User: Which surface of the target does this antibody Fv cover? The target is a stretch of the chemotaxis protein CheA from Aquisphaera.

Target: MAVSDANSDMFREMFFEEARELLETLDSGLSGDGPPGDSPKRWDPVYRAAHSLKGAAAMVGLAGISQQALAMEKALGQLRTGAAAWGAEISQSLGGQRARLVELIDDEEKRFRAP

Starting Fv: VH: QVQLQQSGAELVKPGASVKLSCKASGYSFKYDFIYWVKQRPGQGLEWIGEIEALFGITNFNEKFKSKATLTVDKSSSTAYMQLSSLTSEDSAVYYCTRDVYFEYWGQGTLVTVSA VL: DIQMTQSPASLSVSVGETVTITCRASENIKNALAWYQQKQGKSPQLLVYAASYLADGVPSRFSGSGSGTQYSLKINSLQSEDFGSYYCQHLYTDVFTFGGGTKLEIK

Expert: It covers a mostly helical face. VH reaches the acidic Glu18 and Glu21, a nonpolar patch around Phe15, Leu22 and Ala56, and the side chains of Arg48 and His51. VL lies near Ser39, Pro40 and Thr81. Numbering is sequential along each chain, and residues without a VH or VL label belong to the target. All structures and binding changes here are computed, with no measurement to confirm them.

User: What happens with VH Glu103Asp/VL Ala32Thr?

Expert: The pair is predicted to be tolerated, without gain. The shorter acid keeps the salt bridge to Lys41, and VL Thr32 touches Ala83 as well as Thr81, while VH Phe55 loses Met14. The starting Fv remains the running best.

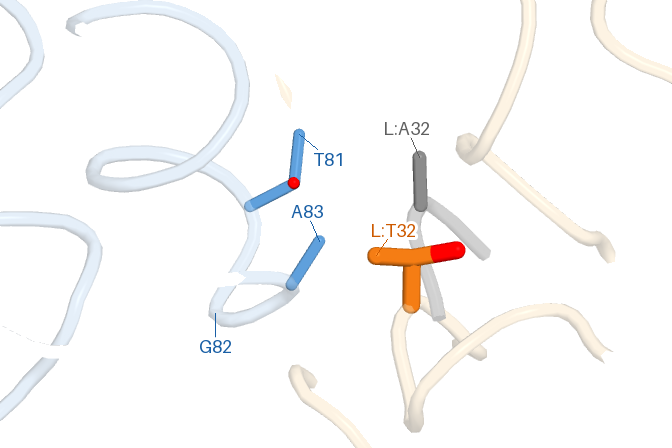
VL Ala32Thr beside Thr81, Gly82 and Ala83, with the old side chain gray, the new one orange and target residues blue. In every panel, a dashed line is a polar contact in that particular model; a bond that most other predictions lack is treated as absent in the text.

User: And VH Ile57His?

Expert: The modelled interface holds level, so the mutation is left behind. Isoleucine lies against Gly55 and Ala56, histidine only against Gly55. A new hydrogen bond from VH Tyr31 to Glu18 may offset the lost packing.

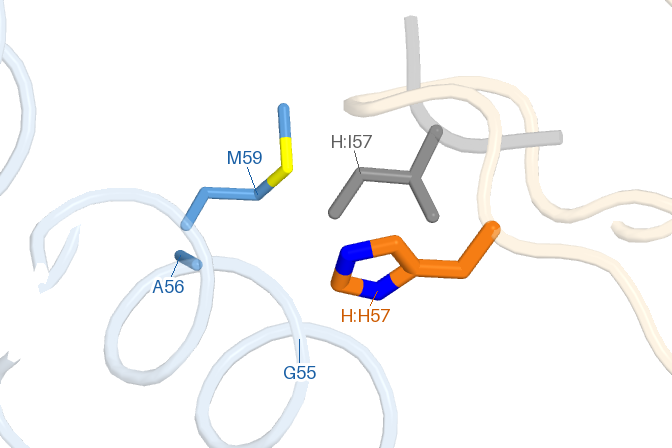
VH Ile57His with Gly55, Ala56 and Met59.

User: What about VH Lys30Arg?

Expert: The modelled interface improves, making this variant the running best. Both side chains form salt bridges with Glu18 and Glu21. Arginine's broad guanidinium group may span the two acids more comfortably.

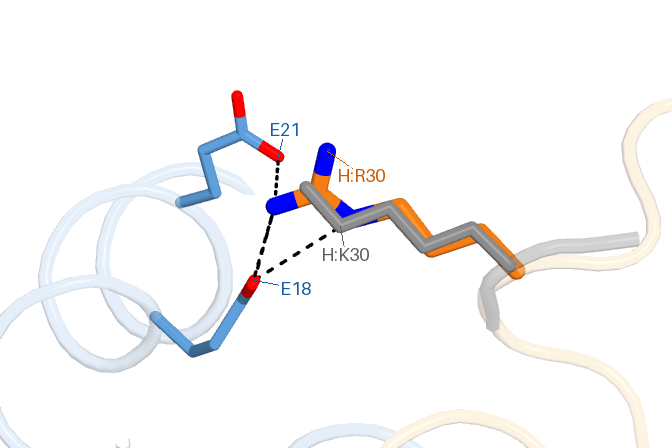
VH Lys30Arg with Glu18 and Glu21.

User: How does VH Phe33Thr/Tyr101Glu fare?

Expert: It is predicted to be severely damaging and is dropped. No reliable binding arrangement emerges, so the new contacts are unknown. Threonine removes a ring that rests on Arg48 and His51, while glutamate replaces a loosely engaged tyrosine near Lys41, Arg80 and Thr81. Either could be responsible.

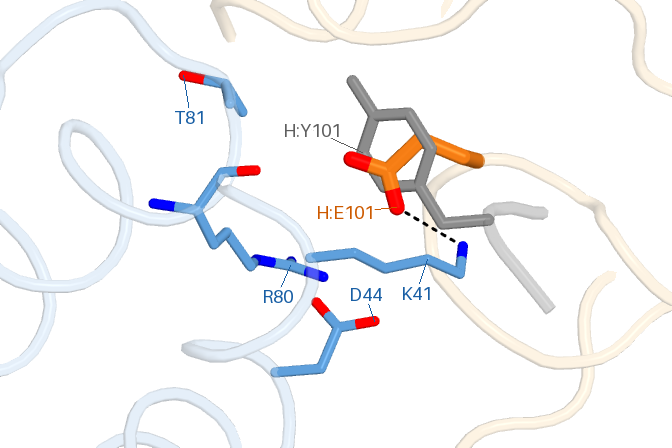
VH Tyr101Glu with Lys41, Asp44, Arg80 and Thr81.

User: What does VH Ile57Phe/Tyr101Gln do?

Expert: The modelled interface improves greatly, and both mutations enter the running best. VH Phe57 keeps Gly55 and Ala56 and adds Ser52 and Met59, plausibly because a flat ring suits the space over these small residues. VH Gln101 hydrogen-bonds to Asp44, and two like-charge encounters nearby disappear. The credit cannot be divided between the mutations.

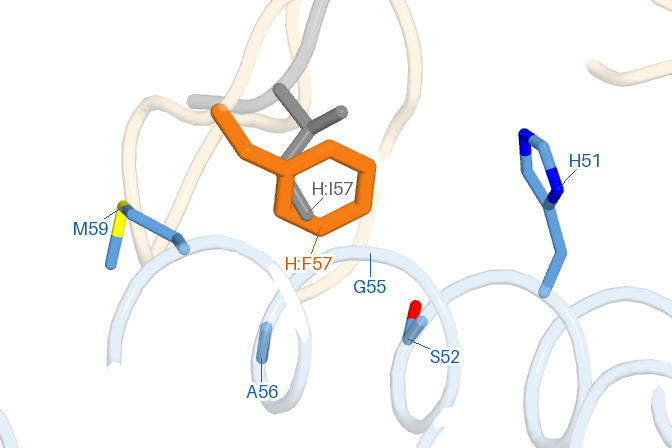
VH Ile57Phe with His51, Ser52, Gly55, Ala56 and Met59.

User: And VH Glu52Asp/VL Lys30Arg?

Expert: This pair is predicted to be advantageous and is carried forward. The contacts do not explain why: the VH acid only grazes Ser52 either way, and VL position 30 keeps its backbone hydrogen bond to Thr81.

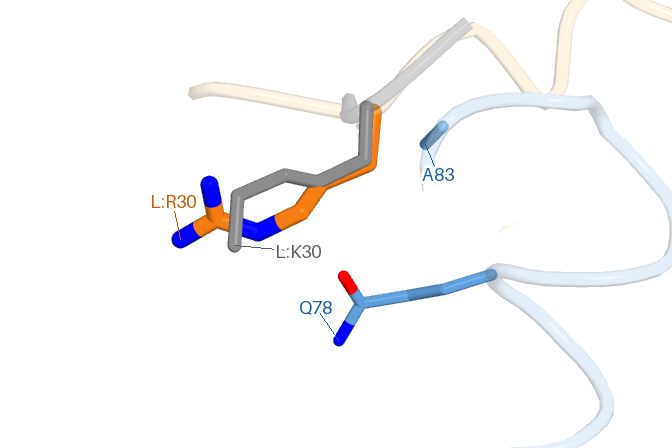
VL Lys30Arg with Gln78 and Ala83.

User: What about VL Tyr92Leu?

Expert: The prediction is essentially unchanged, and the tyrosine stays. Neither side chain makes lasting contact with the target, which probably explains the indifference.

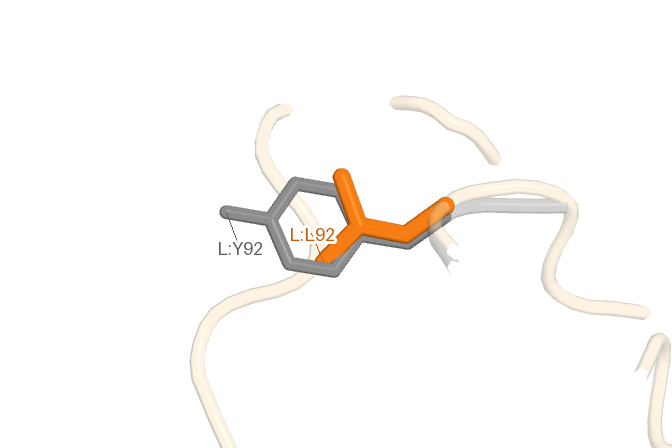
VL Tyr92Leu, with no target residue near enough to draw.

User: How does VH Arg30Tyr/VL Asp94Tyr turn out?

Expert: The modelled interface deteriorates sharply, and the variant is discarded. The Fv cannot be placed with confidence. In the running best, VH Arg30 pairs with Glu18 and VL Asp94 with Lys54. Neutral tyrosines can form neither salt bridge, a likely cause, though the two losses cannot be separated.

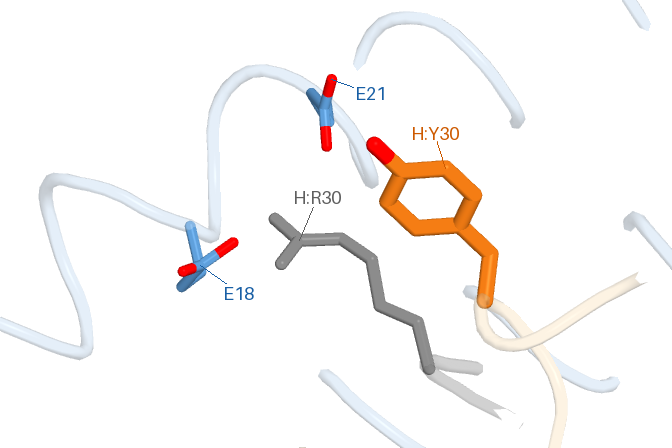
VH Arg30Tyr with Glu18 and Glu21, the variant overlaid on the earlier design's pose.

User: And VH Tyr31Met/Val100Lys?

Expert: Heavy damage is predicted, so neither is kept. Methionine touches Leu22 but lacks the hydroxyl for tyrosine's hydrogen bond to Glu21. VH Val100 nestles among Asp44, Tyr47 and Arg80, with a backbone hydrogen bond to Arg80, whereas lysine engages only Tyr47. These losses apparently outweigh a new salt bridge from VH Asp99 to Arg80.

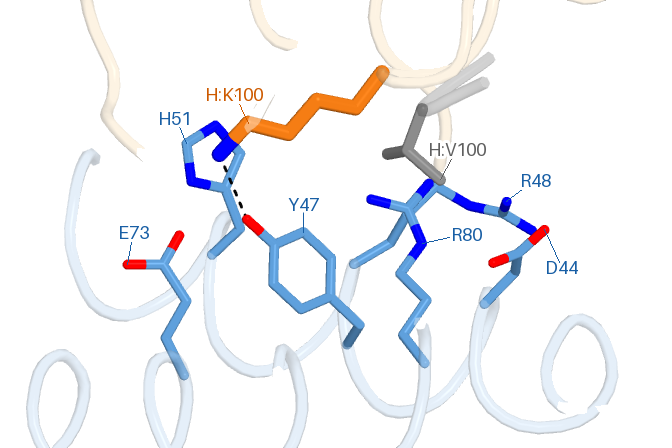
VH Val100Lys with Asp44, Tyr47, Arg48, His51, Glu73 and Arg80.

User: What comes of VH Phe33Leu/Asp52Thr?

Expert: The modelled interface deteriorates badly, and the running best stands. Leucine keeps Arg48 and His51 but misses Ser52, and threonine brushes His51 instead of Ser52. VH Phe55 and VH Phe57 also shed contacts, suggesting that the whole aromatic cluster loosens.

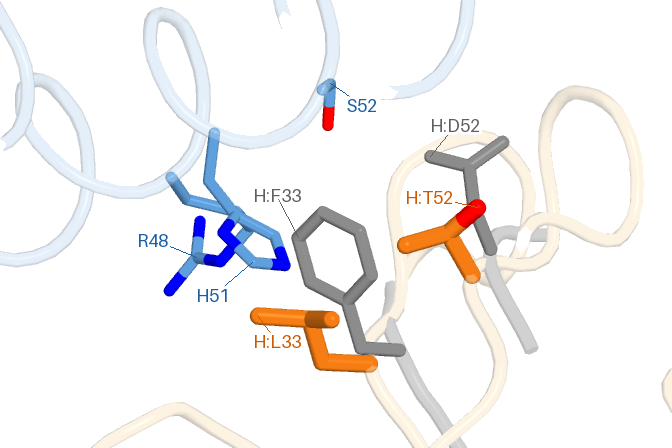
VH Phe33Leu/Asp52Thr with Arg48, His51 and Ser52.

User: What about VH Phe29Leu?

Expert: It is predicted to be damaging and is set aside. Neither residue steadily touches the target, yet VH Val100 loses its backbone hydrogen bond to Arg80. The phenylalanine may support the binding loops from within.

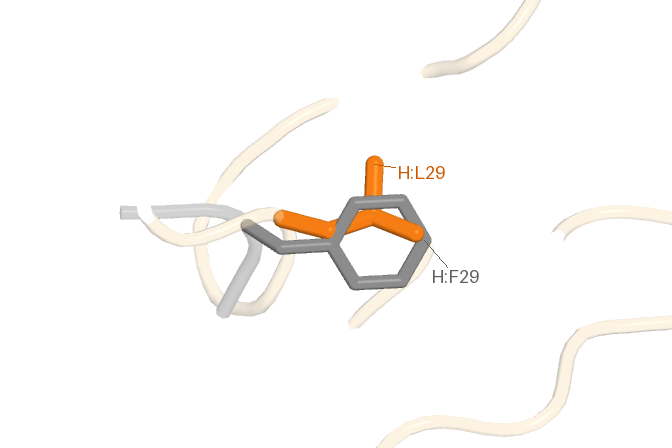
VH Phe29Leu, with no target residue within drawing range.

User: And VH Ala53Pro/VL Phe96Tyr?

Expert: The modelled interface improves, and the running best takes both. VH position 53 makes no sustained target contact as either residue, while VL Tyr96 newly skims His51. VH Asp32 regains a salt bridge with Arg48, and VH Tyr31 packs against Glu21 again. Proline may steady its loop, but neither mutation is examined alone.

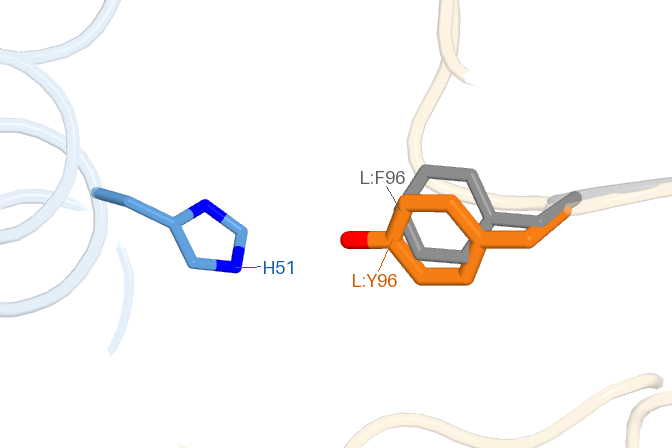
VL Phe96Tyr with His51.

User: How does VL Asn31Asp/Tyr53Trp do?

Expert: It is predicted to be tolerated but brings no advantage, so it is not adopted. VL position 31 still only just reaches Thr81. Tryptophan covers Ser39 in addition to Pro40, with no evident benefit.

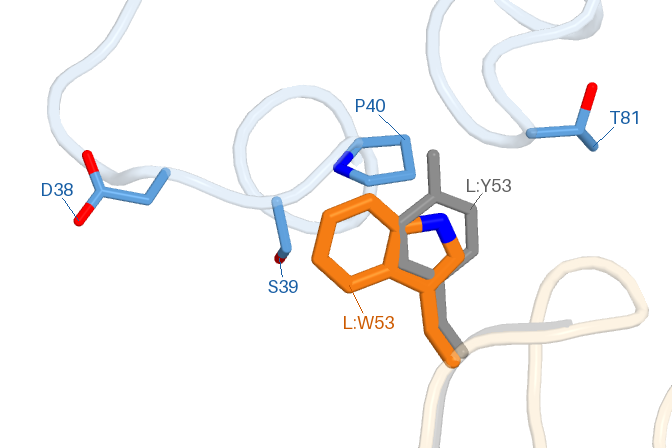
VL Tyr53Trp with Asp38, Ser39, Pro40 and Thr81.

User: What about VH Asp32Glu/VL Asp94Asn?

Expert: Severe damage is predicted, and both aspartates stay. The model finds no trustworthy placement. Lengthening VH Asp32 may upset its salt bridge with Arg48. Neutralizing VL Asp94 would ease repulsion from Glu73 but forfeit the salt bridge with Lys54. Which matters more is unresolved.

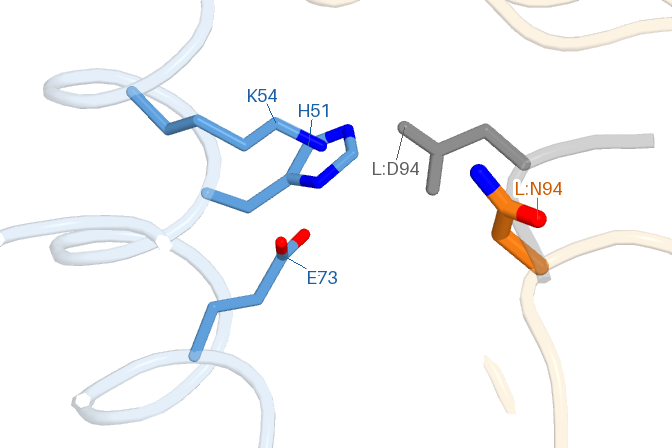
VL Asp94Asn with His51, Lys54 and Glu73.

User: And VH Leu54Lys/Gln101Tyr?

Expert: The modelled interface deteriorates steeply, leaving the running best in place. Lysine gains a salt bridge with Glu18 but gives up leucine's packing on Leu22. Tyrosine trades the hydrogen bond to Asp44 for one to the backbone of Thr81, and neighboring VH Val100 loses Tyr47 and its backbone bond to Arg80. The new polar contacts seem poor compensation.

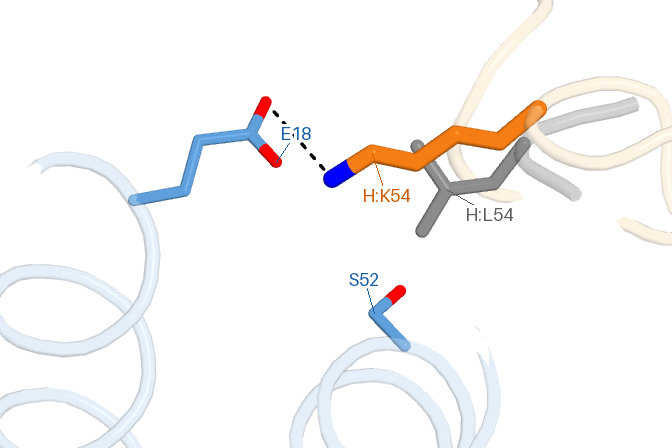
VH Leu54Lys with Glu18 and Ser52, the old binder overlaid on the new pose.

User: What does VH Phe33Thr do alone?

Expert: It is predicted to be highly damaging and is rejected. No dependable pose remains. Here the single mutation suffices, probably because a small polar side chain cannot replace the ring's packing across Arg48, His51 and Ser52.

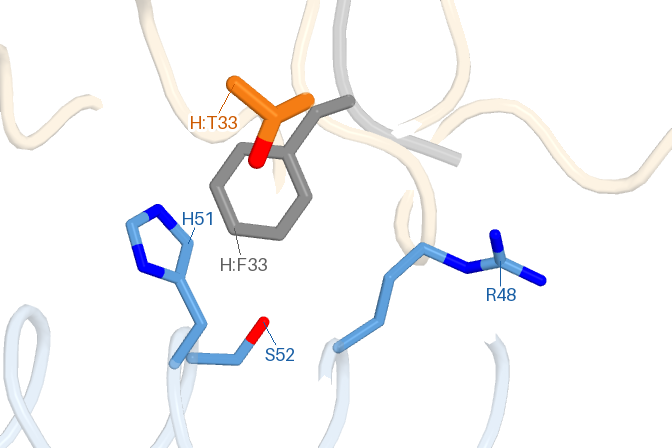
VH Phe33Thr with Arg48, His51 and Ser52.

User: Which design comes out best, and what does this target want?

Expert: The best carries VH Lys30Arg/Glu52Asp/Ala53Pro/Ile57Phe/Tyr101Gln and VL Lys30Arg/Phe96Tyr. Its modelled interface is confident and greatly improved over the start.

Final Fv: VH: QVQLQQSGAELVKPGASVKLSCKASGYSFRYDFIYWVKQRPGQGLEWIGEIDPLFGFTNFNEKFKSKATLTVDKSSSTAYMQLSSLTSEDSAVYYCTRDVQFEYWGQGTLVTVSA VL: DIQMTQSPASLSVSVGETVTITCRASENIRNALAWYQQKQGKSPQLLVYAASYLADGVPSRFSGSGSGTQYSLKINSLQSEDFGSYYCQHLYTDVYTFGGGTKLEIK

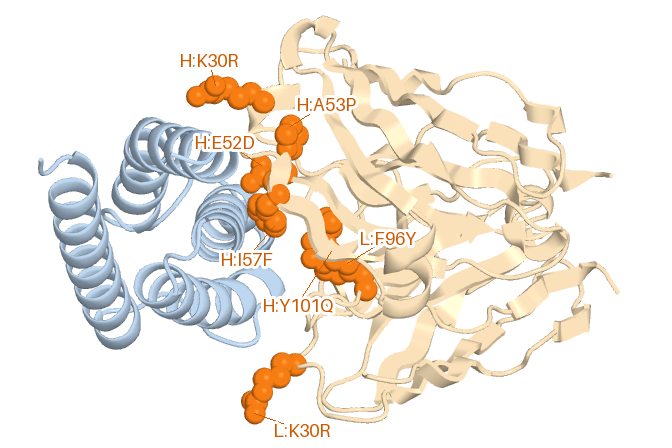
The whole final complex, with the target pale blue, the binder pale orange and side chains that differ from the start as orange spheres.

The predictions favor a nonpolar core: VH Phe33 on Arg48, His51 and Ser52, VH Leu54 and VH Phe55 toward Leu22, VH Phe57 over Gly55 to Met59, and compact VH Val100 by Tyr47 and Arg80. Around it they favor complementary charges, with VH Arg30 facing Glu18 and Glu21, VH Asp32 facing Arg48 and VL Asp94 facing Lys54. Hydrogen bonds from VH Tyr31 to Glu21 and VH Gln101 to Asp44 complete the pattern.

They argue against shrinking VH Phe33 or the supporting VH Phe29. Removing those salt bridges or putting lysine at VH 54 or 100 also looks unfavorable, although that evidence comes only from paired mutations.